Scientist: A leucine in a helix of the bacterial toxin MazF, our target, sits at the heart of this site, with side chains of an 88-residue minibinder gathered around it.

The target sequence is: MKKLTVTYKQFDVVVVPFPFTDSSATKKRPALIISDATTFNRSIKKSVMAMITTVSHSPWALDVPITDLSSAGLKAKSIIRMKLFTLDDALVIKKIGKLATSDRDKIQKSLQQLFNL

The starting binder is: HLSPEERERKRKELRKMLLKELKKAAKYDGQMARMYEAIKRDDGFPLEMLRGVAVAVRDQLKKLAKKYPKLKKAYKELKAFLKREFGQ

Backbone model:
């Protein structure tokens, strides 16, 4: 059977094997798919993602708290951070949920502010 | 921690080990097949990315080996390699 292709959709929450800059800890981390499946992800077989991390003492500007953790497949209080990266969809470990509609408007506003669009 | 030369040597060794075990697992699992093709196609993944992928592949091989005994050796080899080379 021929399906060596998987496409993720905007607002899917996935687990990915990177990226960590100070890498004593290995890892798998949650990330939010922010690029569009039809206009980008399906054709290029990669997705643009935002890092999801637990709440910390060192917040970034434009951090977006996730209010519906269950829909996102998350167990701990988490934020979406404007630490953006592109990853081959084949390296995504698994999908764990989808960002609830109630959380999407805030991330859209943060992205508009990040890029001043 | 590691010199640039040692990092590149470990990266190449890990990539080779991953491709070996992914090729075996690809026969039984679509995610493993997709990872195999992506890594085979691109020799440029950094060591830290390959380490994260290797941990995920080891964990998936553990699950697959319960269902497909032919993968038990692949699981044990990757597990031992990661412990020996990276303390994992």
């Amino acid at each position: 059977m021929k399906k060596l292709t998987v496409t993720y959709k905007q607002f899917d929450v996935v687990v990915v094997p990177f990226p960590f800059t100070d890498s004593s800890a290995t890892k798998k981390r949650p990330a939010l798919i922010i690029s569009d499946a039809t206009t980008f992800n399906r054709s290029i077989k990669k997705s643009v993602m935002a890092m999801i991390t637990t709440v910390s003492h060192s917040p970034w500007a434009l951090d977006v708290p996730i209010t519906d953790l269950s829909s996102a497949g998350l167990k701990a209080k988490s934020i979406i951070r404007m630490k953006l990266f592109t990853l081959d969809d084949a390296l995504v470990i698994k999908k764990i949920g989808k960002l609830a509609t109630s959380d999407r408007d805030k991330i859209q506003k943060s992205l508009q502010q990040l890029f001043n669009l | 921690h590691l010199s640039p030369e040692e990092r590149e040597r470990k990266r190449k060794e890990l990539r080779k080990m991953l491709l070996k075990e992914l090729k075996k697992a690809a026969k039984y699992d679509g995610q493993m097949a997709r990872m195999y093709e992506a890594i085979k196609r691109d020799d440029g993944f950094p060591l830290e990315m390959l380490r994260g992928v290797a941990v995920a592949v080891r964990d998936q091989l553990k699950k697959l080996a319960k269902k497909y005994p032919k993968l038990k050796k692949a699981y044990k080899e990757l597990k031992a390699f990661l412990k020996r080379e990276f303390g994992q």

How do they meet?

Colleague: Every structure and outcome here is computed rather than measured, so any statement about binding is a prediction. That leucine is target Leu91, covered by binder Met35 and Ile39 from helix 2 and Phe45 from the following loop. Also on helix 2, Gln31 hydrogen-bonds to the backbone of target Ile93, Arg41 forms a salt bridge with target Asp88, and Arg34 lies against target Leu4, Thr5, Val6 and Ala90. From binder helix 3, Met49 meets target Pro17 and Leu87, Val53 meets the same proline, and Ala56 rests on target Ile93.

Scientist: Each trial changes the binder and is compared with the best design so far, the incumbent. What does p.Gln31Val do?

Colleague: It scores about level with the starting design, which stays. Valine cannot make glutamine's side-chain hydrogen bond to target Ile93, but it packs against that residue, perhaps in compensation. Elsewhere, binder Gln88 gains a hydrogen bond to target Thr26, while binder Arg41 loses its salt bridge.

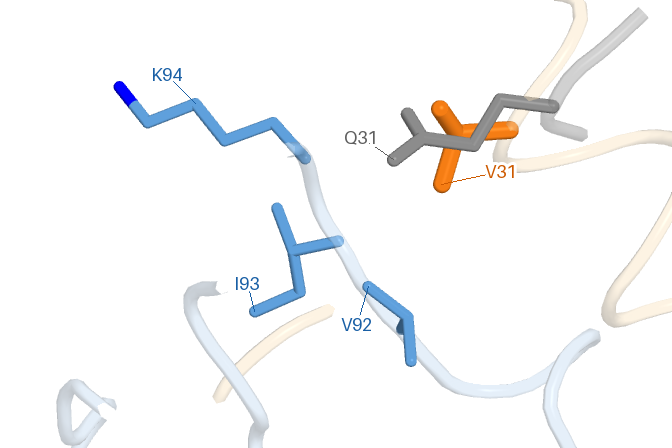
The change p.Gln31Val, with the old side chain in gray, the new one in orange, and target Val92, Ile93 and Lys94 in blue. Only one of the repeated predictions is pictured each time, with dashes for its possible hydrogen bonds; the text counts only contacts that most of the models share.

Scientist: How does p.Met35Leu fare?

Colleague: It is a large predicted loss and is dropped. Methionine lies against target Leu91, whereas the leucine variant cannot be placed reliably, leaving no new contacts to interpret. Both side chains are hydrophobic, so the difference may lie in methionine's flexible, unbranched shape.

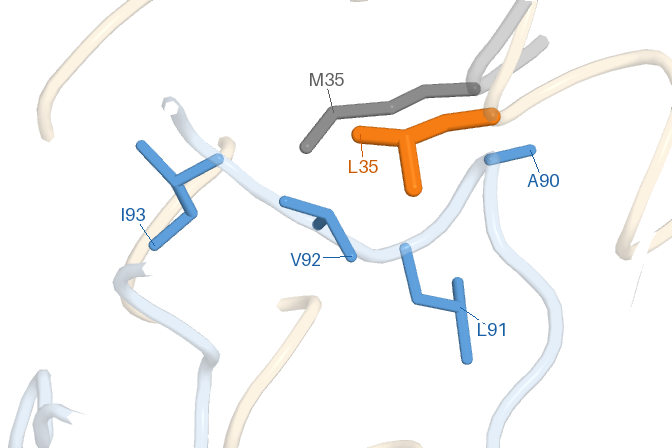
The change p.Met35Leu beside target Ala90, Leu91, Val92 and Ile93.

Scientist: And p.Glu21Gln, in helix 1?

Colleague: The prediction hardly moves, and glutamate stays. Neither side chain keeps a steady contact with the target, so removing the charge plausibly leaves the interface alone.

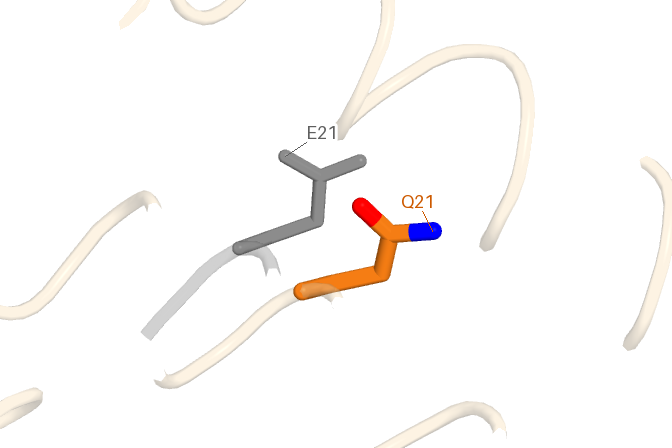
The change p.Glu21Gln, with no target residue near enough to draw.

Scientist: What about p.Phe45Arg, in the loop?

Colleague: It is computed to be favorable and becomes the incumbent. Arginine keeps phenylalanine's contact with target Leu91 and adds a salt bridge to target Asp88. A hydrocarbon stem ending in a positive charge seems well suited to a leucine beside an acid. Binder Ala38 also comes to rest on that leucine, although binder Arg41 gives up its own bridge to the aspartate.

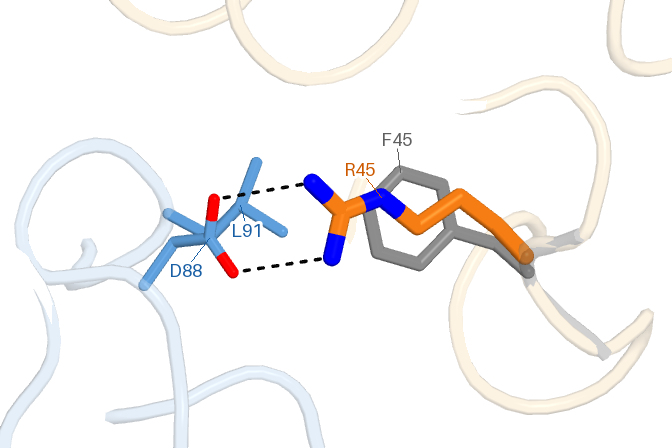
The change p.Phe45Arg beside target Asp88 and Leu91.

Scientist: With Arg45 in the binder, what comes of p.Gln31Ser?

Colleague: It scores below the incumbent, so glutamine stays. The hydrogen bond to the backbone of target Ile93 disappears, and serine only grazes that residue, though binder Arg34 gains contact with target Ala90. Serine is probably too short to bond as glutamine does, and too small and polar to pack as valine does.

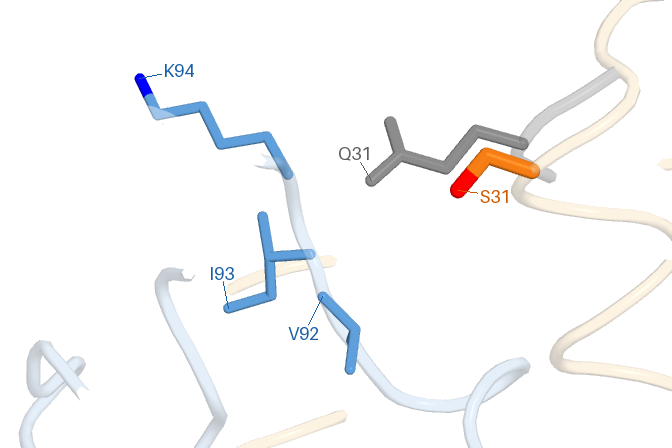
The change p.Gln31Ser near target Val92, Ile93 and Lys94.

Scientist: What happens with p.Gly30Pro + p.Arg51Leu?

Colleague: The pair gives a predicted gain, and both are carried forward. In binder helix 2, Gly30 has no lasting target contact, while proline brushes target Lys3. In binder helix 3, Arg51 only skims target Ser24, Ala25 and Thr26, while leucine settles against target Lys27. Proline may stiffen the backbone, and leucine may suit the lysine's hydrocarbon stem, but this trial cannot divide the credit.

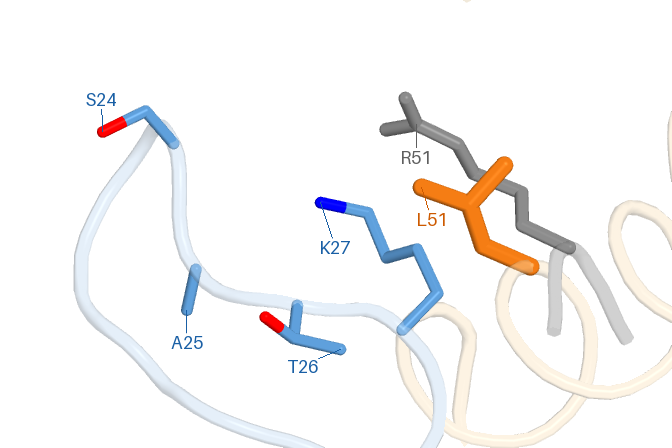
The change p.Arg51Leu beside target Ser24, Ala25, Thr26 and Lys27.

Scientist: How does p.Arg45Glu compare?

Colleague: It scores far below the incumbent and is discarded. Arginine bridges to target Asp88 and lies on target Leu91, despite the nearby positive charge of target Lys46. Glutamate holds no steady target contact, plausibly because the aspartate repels it. Binder Arg34 also loses target Thr5, and a salt bridge between binder Asp59 and target Lys28 breaks.

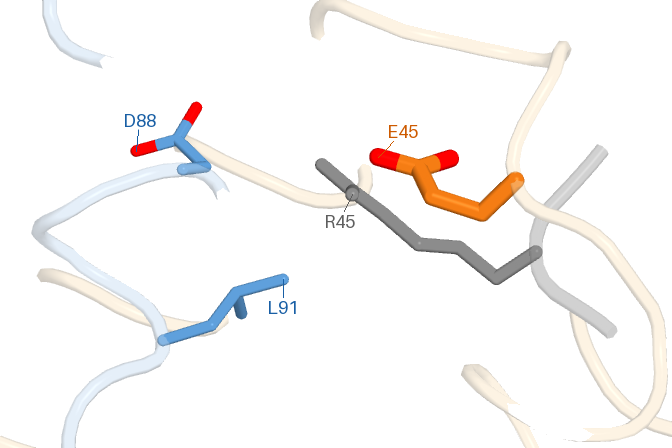
The change p.Arg45Glu with target Asp88 and Leu91.

Scientist: And p.Val55Asn, in helix 3?

Colleague: It is computed to be roughly neutral, so valine remains. Valine makes glancing contact with target Lys27, and asparagine does the same with target Thr26. The position appears too peripheral for this difference in polarity to matter.

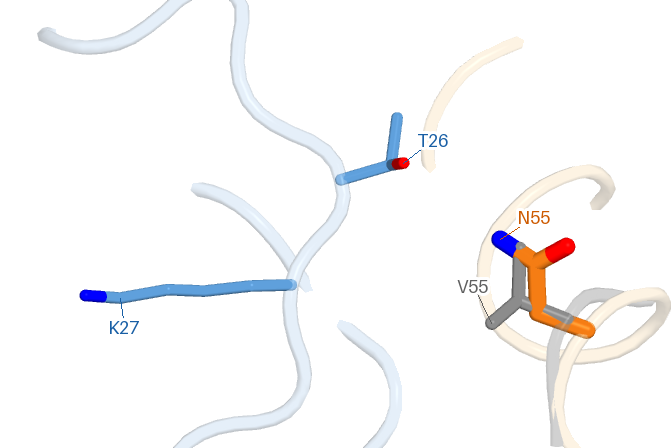
The change p.Val55Asn near target Thr26 and Lys27.

Scientist: What is the result of p.Met35Tyr + p.Met49Gln?

Colleague: Together they are computed to be strongly unfavorable, and neither is kept. In the incumbent, binder Met35 reaches target Leu91 and Ile93; tyrosine meets target Ala90 and Leu91 instead. Binder Met49 packs against target Leu87, which glutamine scarcely reaches. Binder Val53 gains target Leu91, but binder Arg34 loses target Thr5. A rigid ring may fit poorly, a polar amide may suit the hydrophobic patch badly, or both.

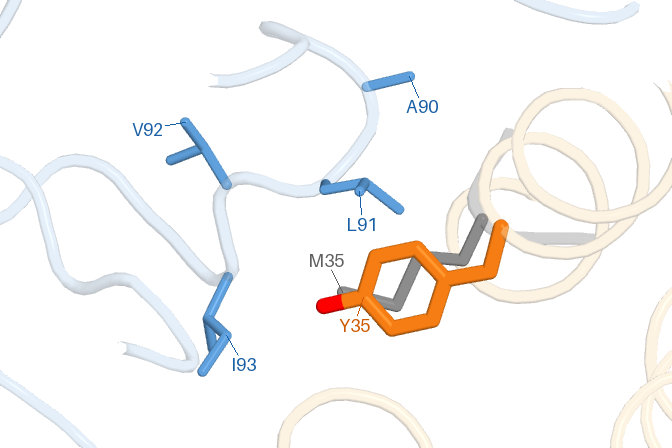
The change p.Met35Tyr beside target Ala90, Leu91, Val92 and Ile93.

Scientist: Where does p.Glu48Asp land?

Colleague: About even with the incumbent, which stands. On binder helix 3, glutamate leans on target Pro19, while the shorter aspartate just brushes target Thr21. The charge is preserved, and the proline contact apparently contributes little.

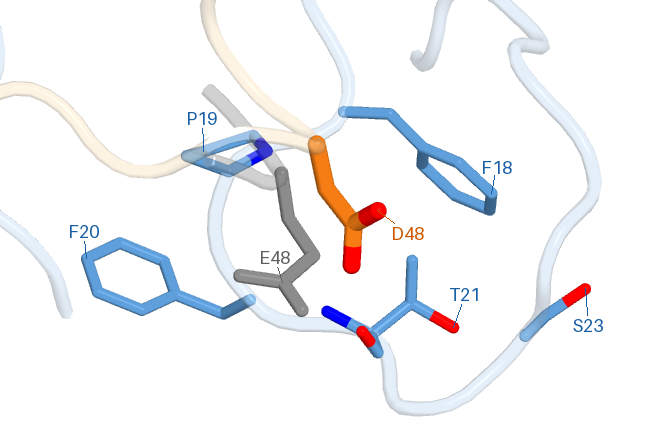
The change p.Glu48Asp near target Phe18, Pro19, Phe20, Thr21 and Ser23.

Scientist: What does p.Arg34Glu do in helix 2?

Colleague: It brings a large predicted loss, so arginine stays. Arginine hydrogen-bonds to the backbone of target Lys3 and spreads across target Leu4, Thr5, Val6 and Ala90. Glutamate bonds to the backbone of target Leu4 and Thr5, but packs only against the leucine. The new hydrogen bonds seem unable to replace that broad coverage, and the reversed charge may also matter.

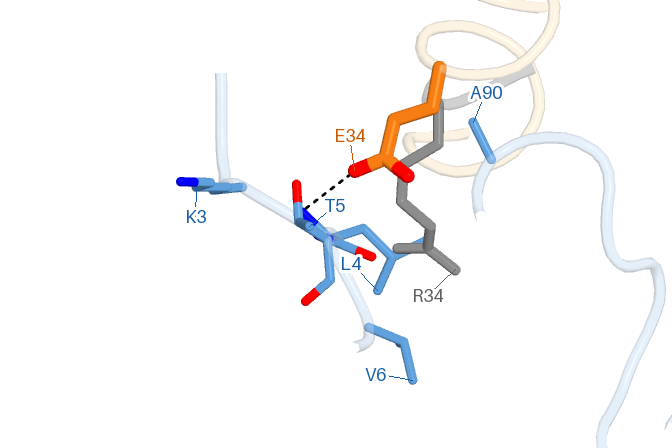
The change p.Arg34Glu with target Lys3, Leu4, Thr5, Val6 and Ala90.

Scientist: How about p.Met35Ile?

Colleague: That variant scores far below the incumbent and is set aside. Where methionine rests on target Leu91 and Ile93, isoleucine only skims target Ala90 and Leu91. It is shorter and branches next to the backbone, so it probably cannot extend into the same space.

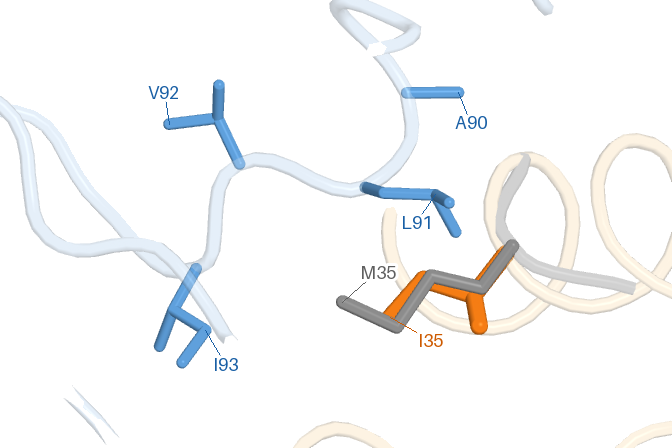
The change p.Met35Ile near target Ala90, Leu91, Val92 and Ile93.

Scientist: And p.Met49Leu, in helix 3?

Colleague: It scores above the incumbent and takes its place. Methionine here contacts target Leu87; leucine contacts both that residue and target Pro17, although binder Arg45 comes off target Leu91. A branched hydrophobic side chain seems to fill this patch better. The same substitution is a large predicted loss at binder position 35, so whether a swap is conservative depends on its surroundings.

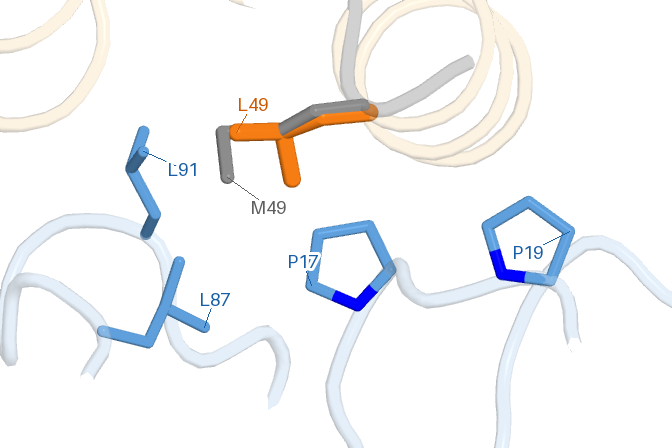
The change p.Met49Leu among target Pro17, Pro19, Leu87 and Leu91.

Scientist: With Leu49 in the binder, what does p.Arg45Phe give?

Colleague: A predicted loss, so arginine is retained. Phenylalanine packs against target Asp88 and Leu91 but cannot form arginine's salt bridge. Binder Leu49 gains target Leu91, while binder Ala38 loses it and binder Leu51 leaves target Lys27. Taken with the glutamate trial, this suggests that pairing with the aspartate is worth placing a positive charge near target Lys46.

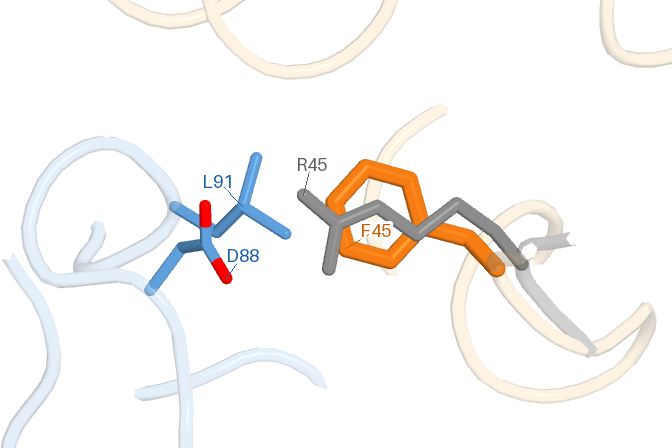
The change p.Arg45Phe beside target Asp88 and Leu91.

Scientist: What comes of p.Met35Leu + p.Leu51Glu?

Colleague: The combination is computed to be highly unfavorable and is dropped. Binder position 35 still meets target Leu91, and binder position 51 still meets target Lys27, so those contacts do not explain it. Elsewhere, binder Arg34 loses target Thr5, binder Ile39 loses target Leu91, and binder Arg45 is no longer close to target Lys46. Given its earlier result alone, p.Met35Leu is the likelier cause, but the glutamate's effect is not isolated.

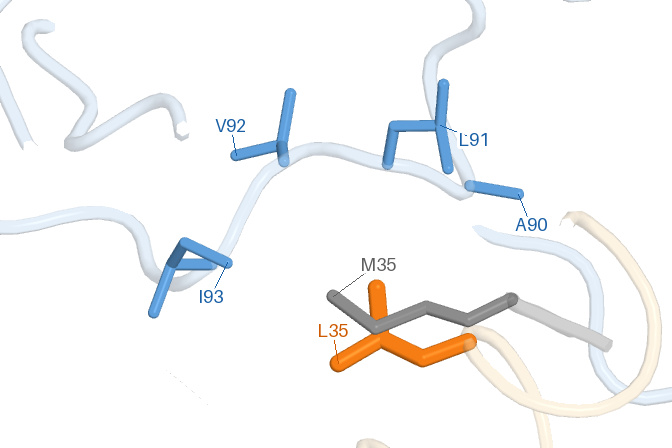
The change p.Met35Leu with target Ala90, Leu91, Val92 and Ile93.

Scientist: How does p.Leu51Arg + p.Ala56Tyr fare?

Colleague: It scores on a par with the incumbent, and neither change is adopted. Arginine trades leucine's packing against target Lys27 for a faint touch on target Pro19, while tyrosine rests on target Ile93 as alanine does. The binder shifts its pose, and its Leu49 loses target Pro17. That movement may accommodate the larger ring, though the two changes could also offset each other.

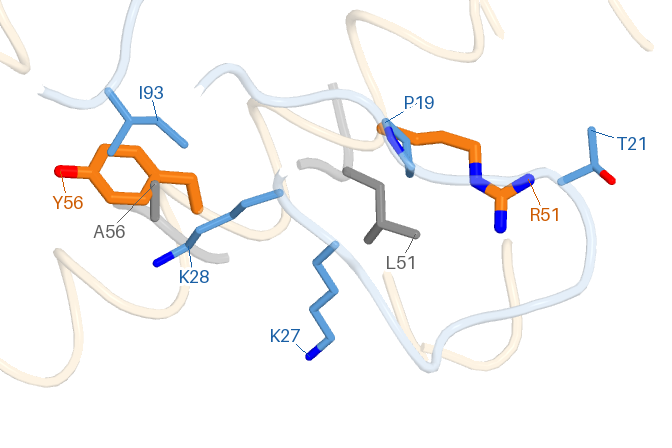
The changes p.Leu51Arg + p.Ala56Tyr with target Pro19, Thr21, Lys27, Lys28 and Ile93.

Scientist: What about p.Met35Trp?

Colleague: The predicted loss is large, and methionine stays. In this incumbent methionine contacts target Leu91, while tryptophan reaches target Ile93 as well. However, binder Arg34 loses target Thr5. The bulky ring may disturb how helix 2 sits, so touching more of the target need not mean fitting it better.

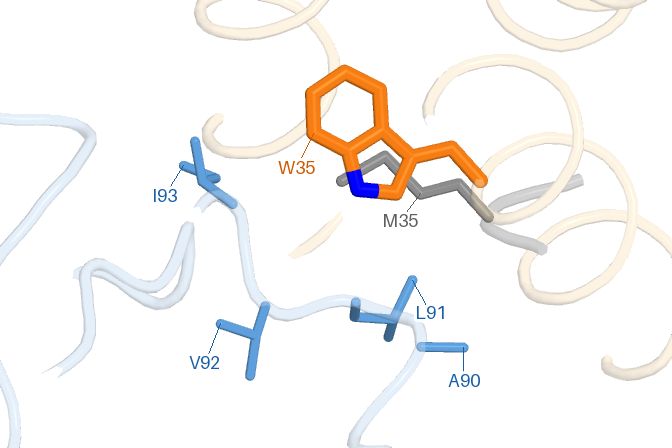
The change p.Met35Trp beside target Ala90, Leu91, Val92 and Ile93.

Scientist: And p.Leu51Phe?

Colleague: There is no clear predicted gain or loss, so leucine remains. Either side chain lies against target Lys27, and with phenylalanine present, binder Gln88 does too. The flexible lysine can probably accommodate both hydrophobic shapes.

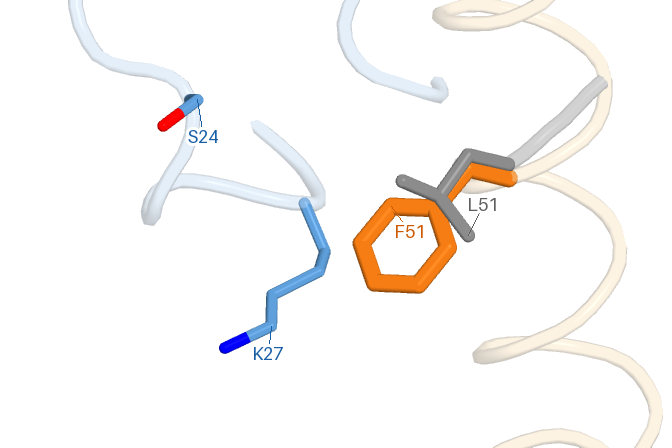
The change p.Leu51Phe near target Ser24 and Lys27.

Scientist: What happens with p.Arg34Gly + p.Gly52Ser?

Colleague: The pair scores below the incumbent and is not kept. Arginine's packing across target Leu4, Thr5 and Val6 gives way to glycine's light contact with target Lys3 and Ala90. On helix 3, glycine merely grazes target Pro17 and Lys27, whereas serine packs against that proline and hydrogen-bonds to the backbone of target Phe18. Binder Gln31 gains a bond to the backbone of target Val92, and target Lys3 now meets binder Glu37 while sitting near the like charge of binder Arg41. Losing the arginine, for a residue that tends to loosen helices, may outweigh the added contacts; serine's own effect is unknown.

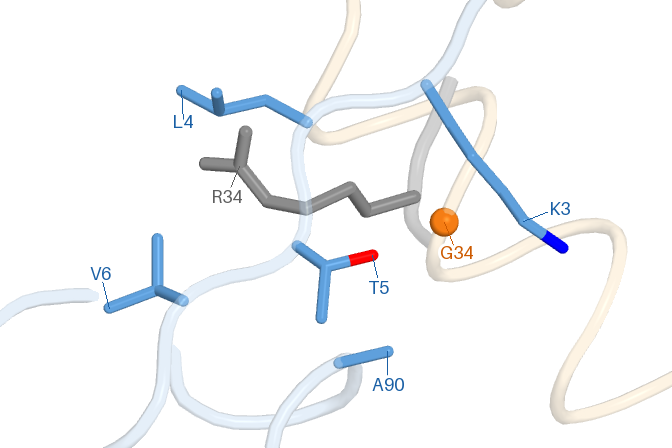
The change p.Arg34Gly beside target Lys3, Leu4, Thr5, Val6 and Ala90.

Scientist: Which design comes out best overall?

Colleague: The one carrying p.Gly30Pro + p.Phe45Arg + p.Met49Leu + p.Arg51Leu. It scores far above the start, and its interface is predicted with confidence, with binder Arg41 and Arg45 both bridging to target Asp88.

Its sequence is: HLSPEERERKRKELRKMLLKELKKAAKYDPQMARMYEAIKRDDGRPLELLLGVAVAVRDQLKKLAKKYPKLKKAYKELKAFLKREFGQ

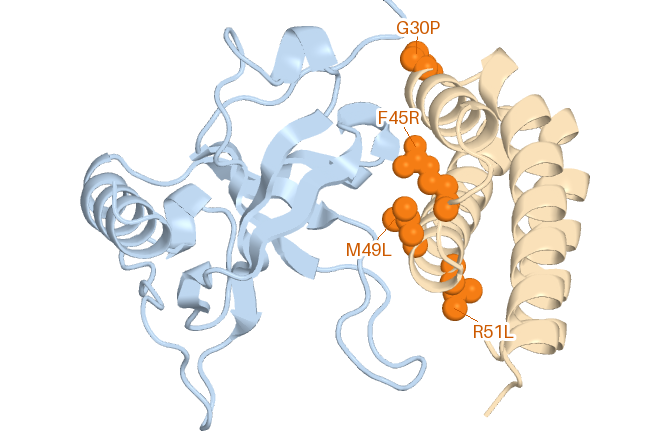
The whole final complex, with the target in pale blue, the binder in pale orange, and side chains that differ from the start as orange spheres.

Scientist: So what does this target want from a binder?

Colleague: The predictions favor closely fitted hydrophobic cover over target Leu91, Leu87, Pro17 and Ile93, with positive charge beside target Asp88. On the binder, that means flexible methionine at 35, supported by Ala38 and Ile39, leucine at 49, and arginine at 45. They also favor a long arginine at binder position 34 to lie along the target's N-terminal loop, and a side chain at 31 that reaches target Ile93, by either hydrogen bonding or packing.

Binder Pro30 and Leu51 are favored as a pair, with phenylalanine about as good at 51, while binder positions 21, 48 and 55 tolerate the changes tried. The predictions argue against branched or aromatic replacements for binder Met35, serine at 31, glutamate at 34 or 45, and trading the salt bridge at 45 for hydrophobic packing alone.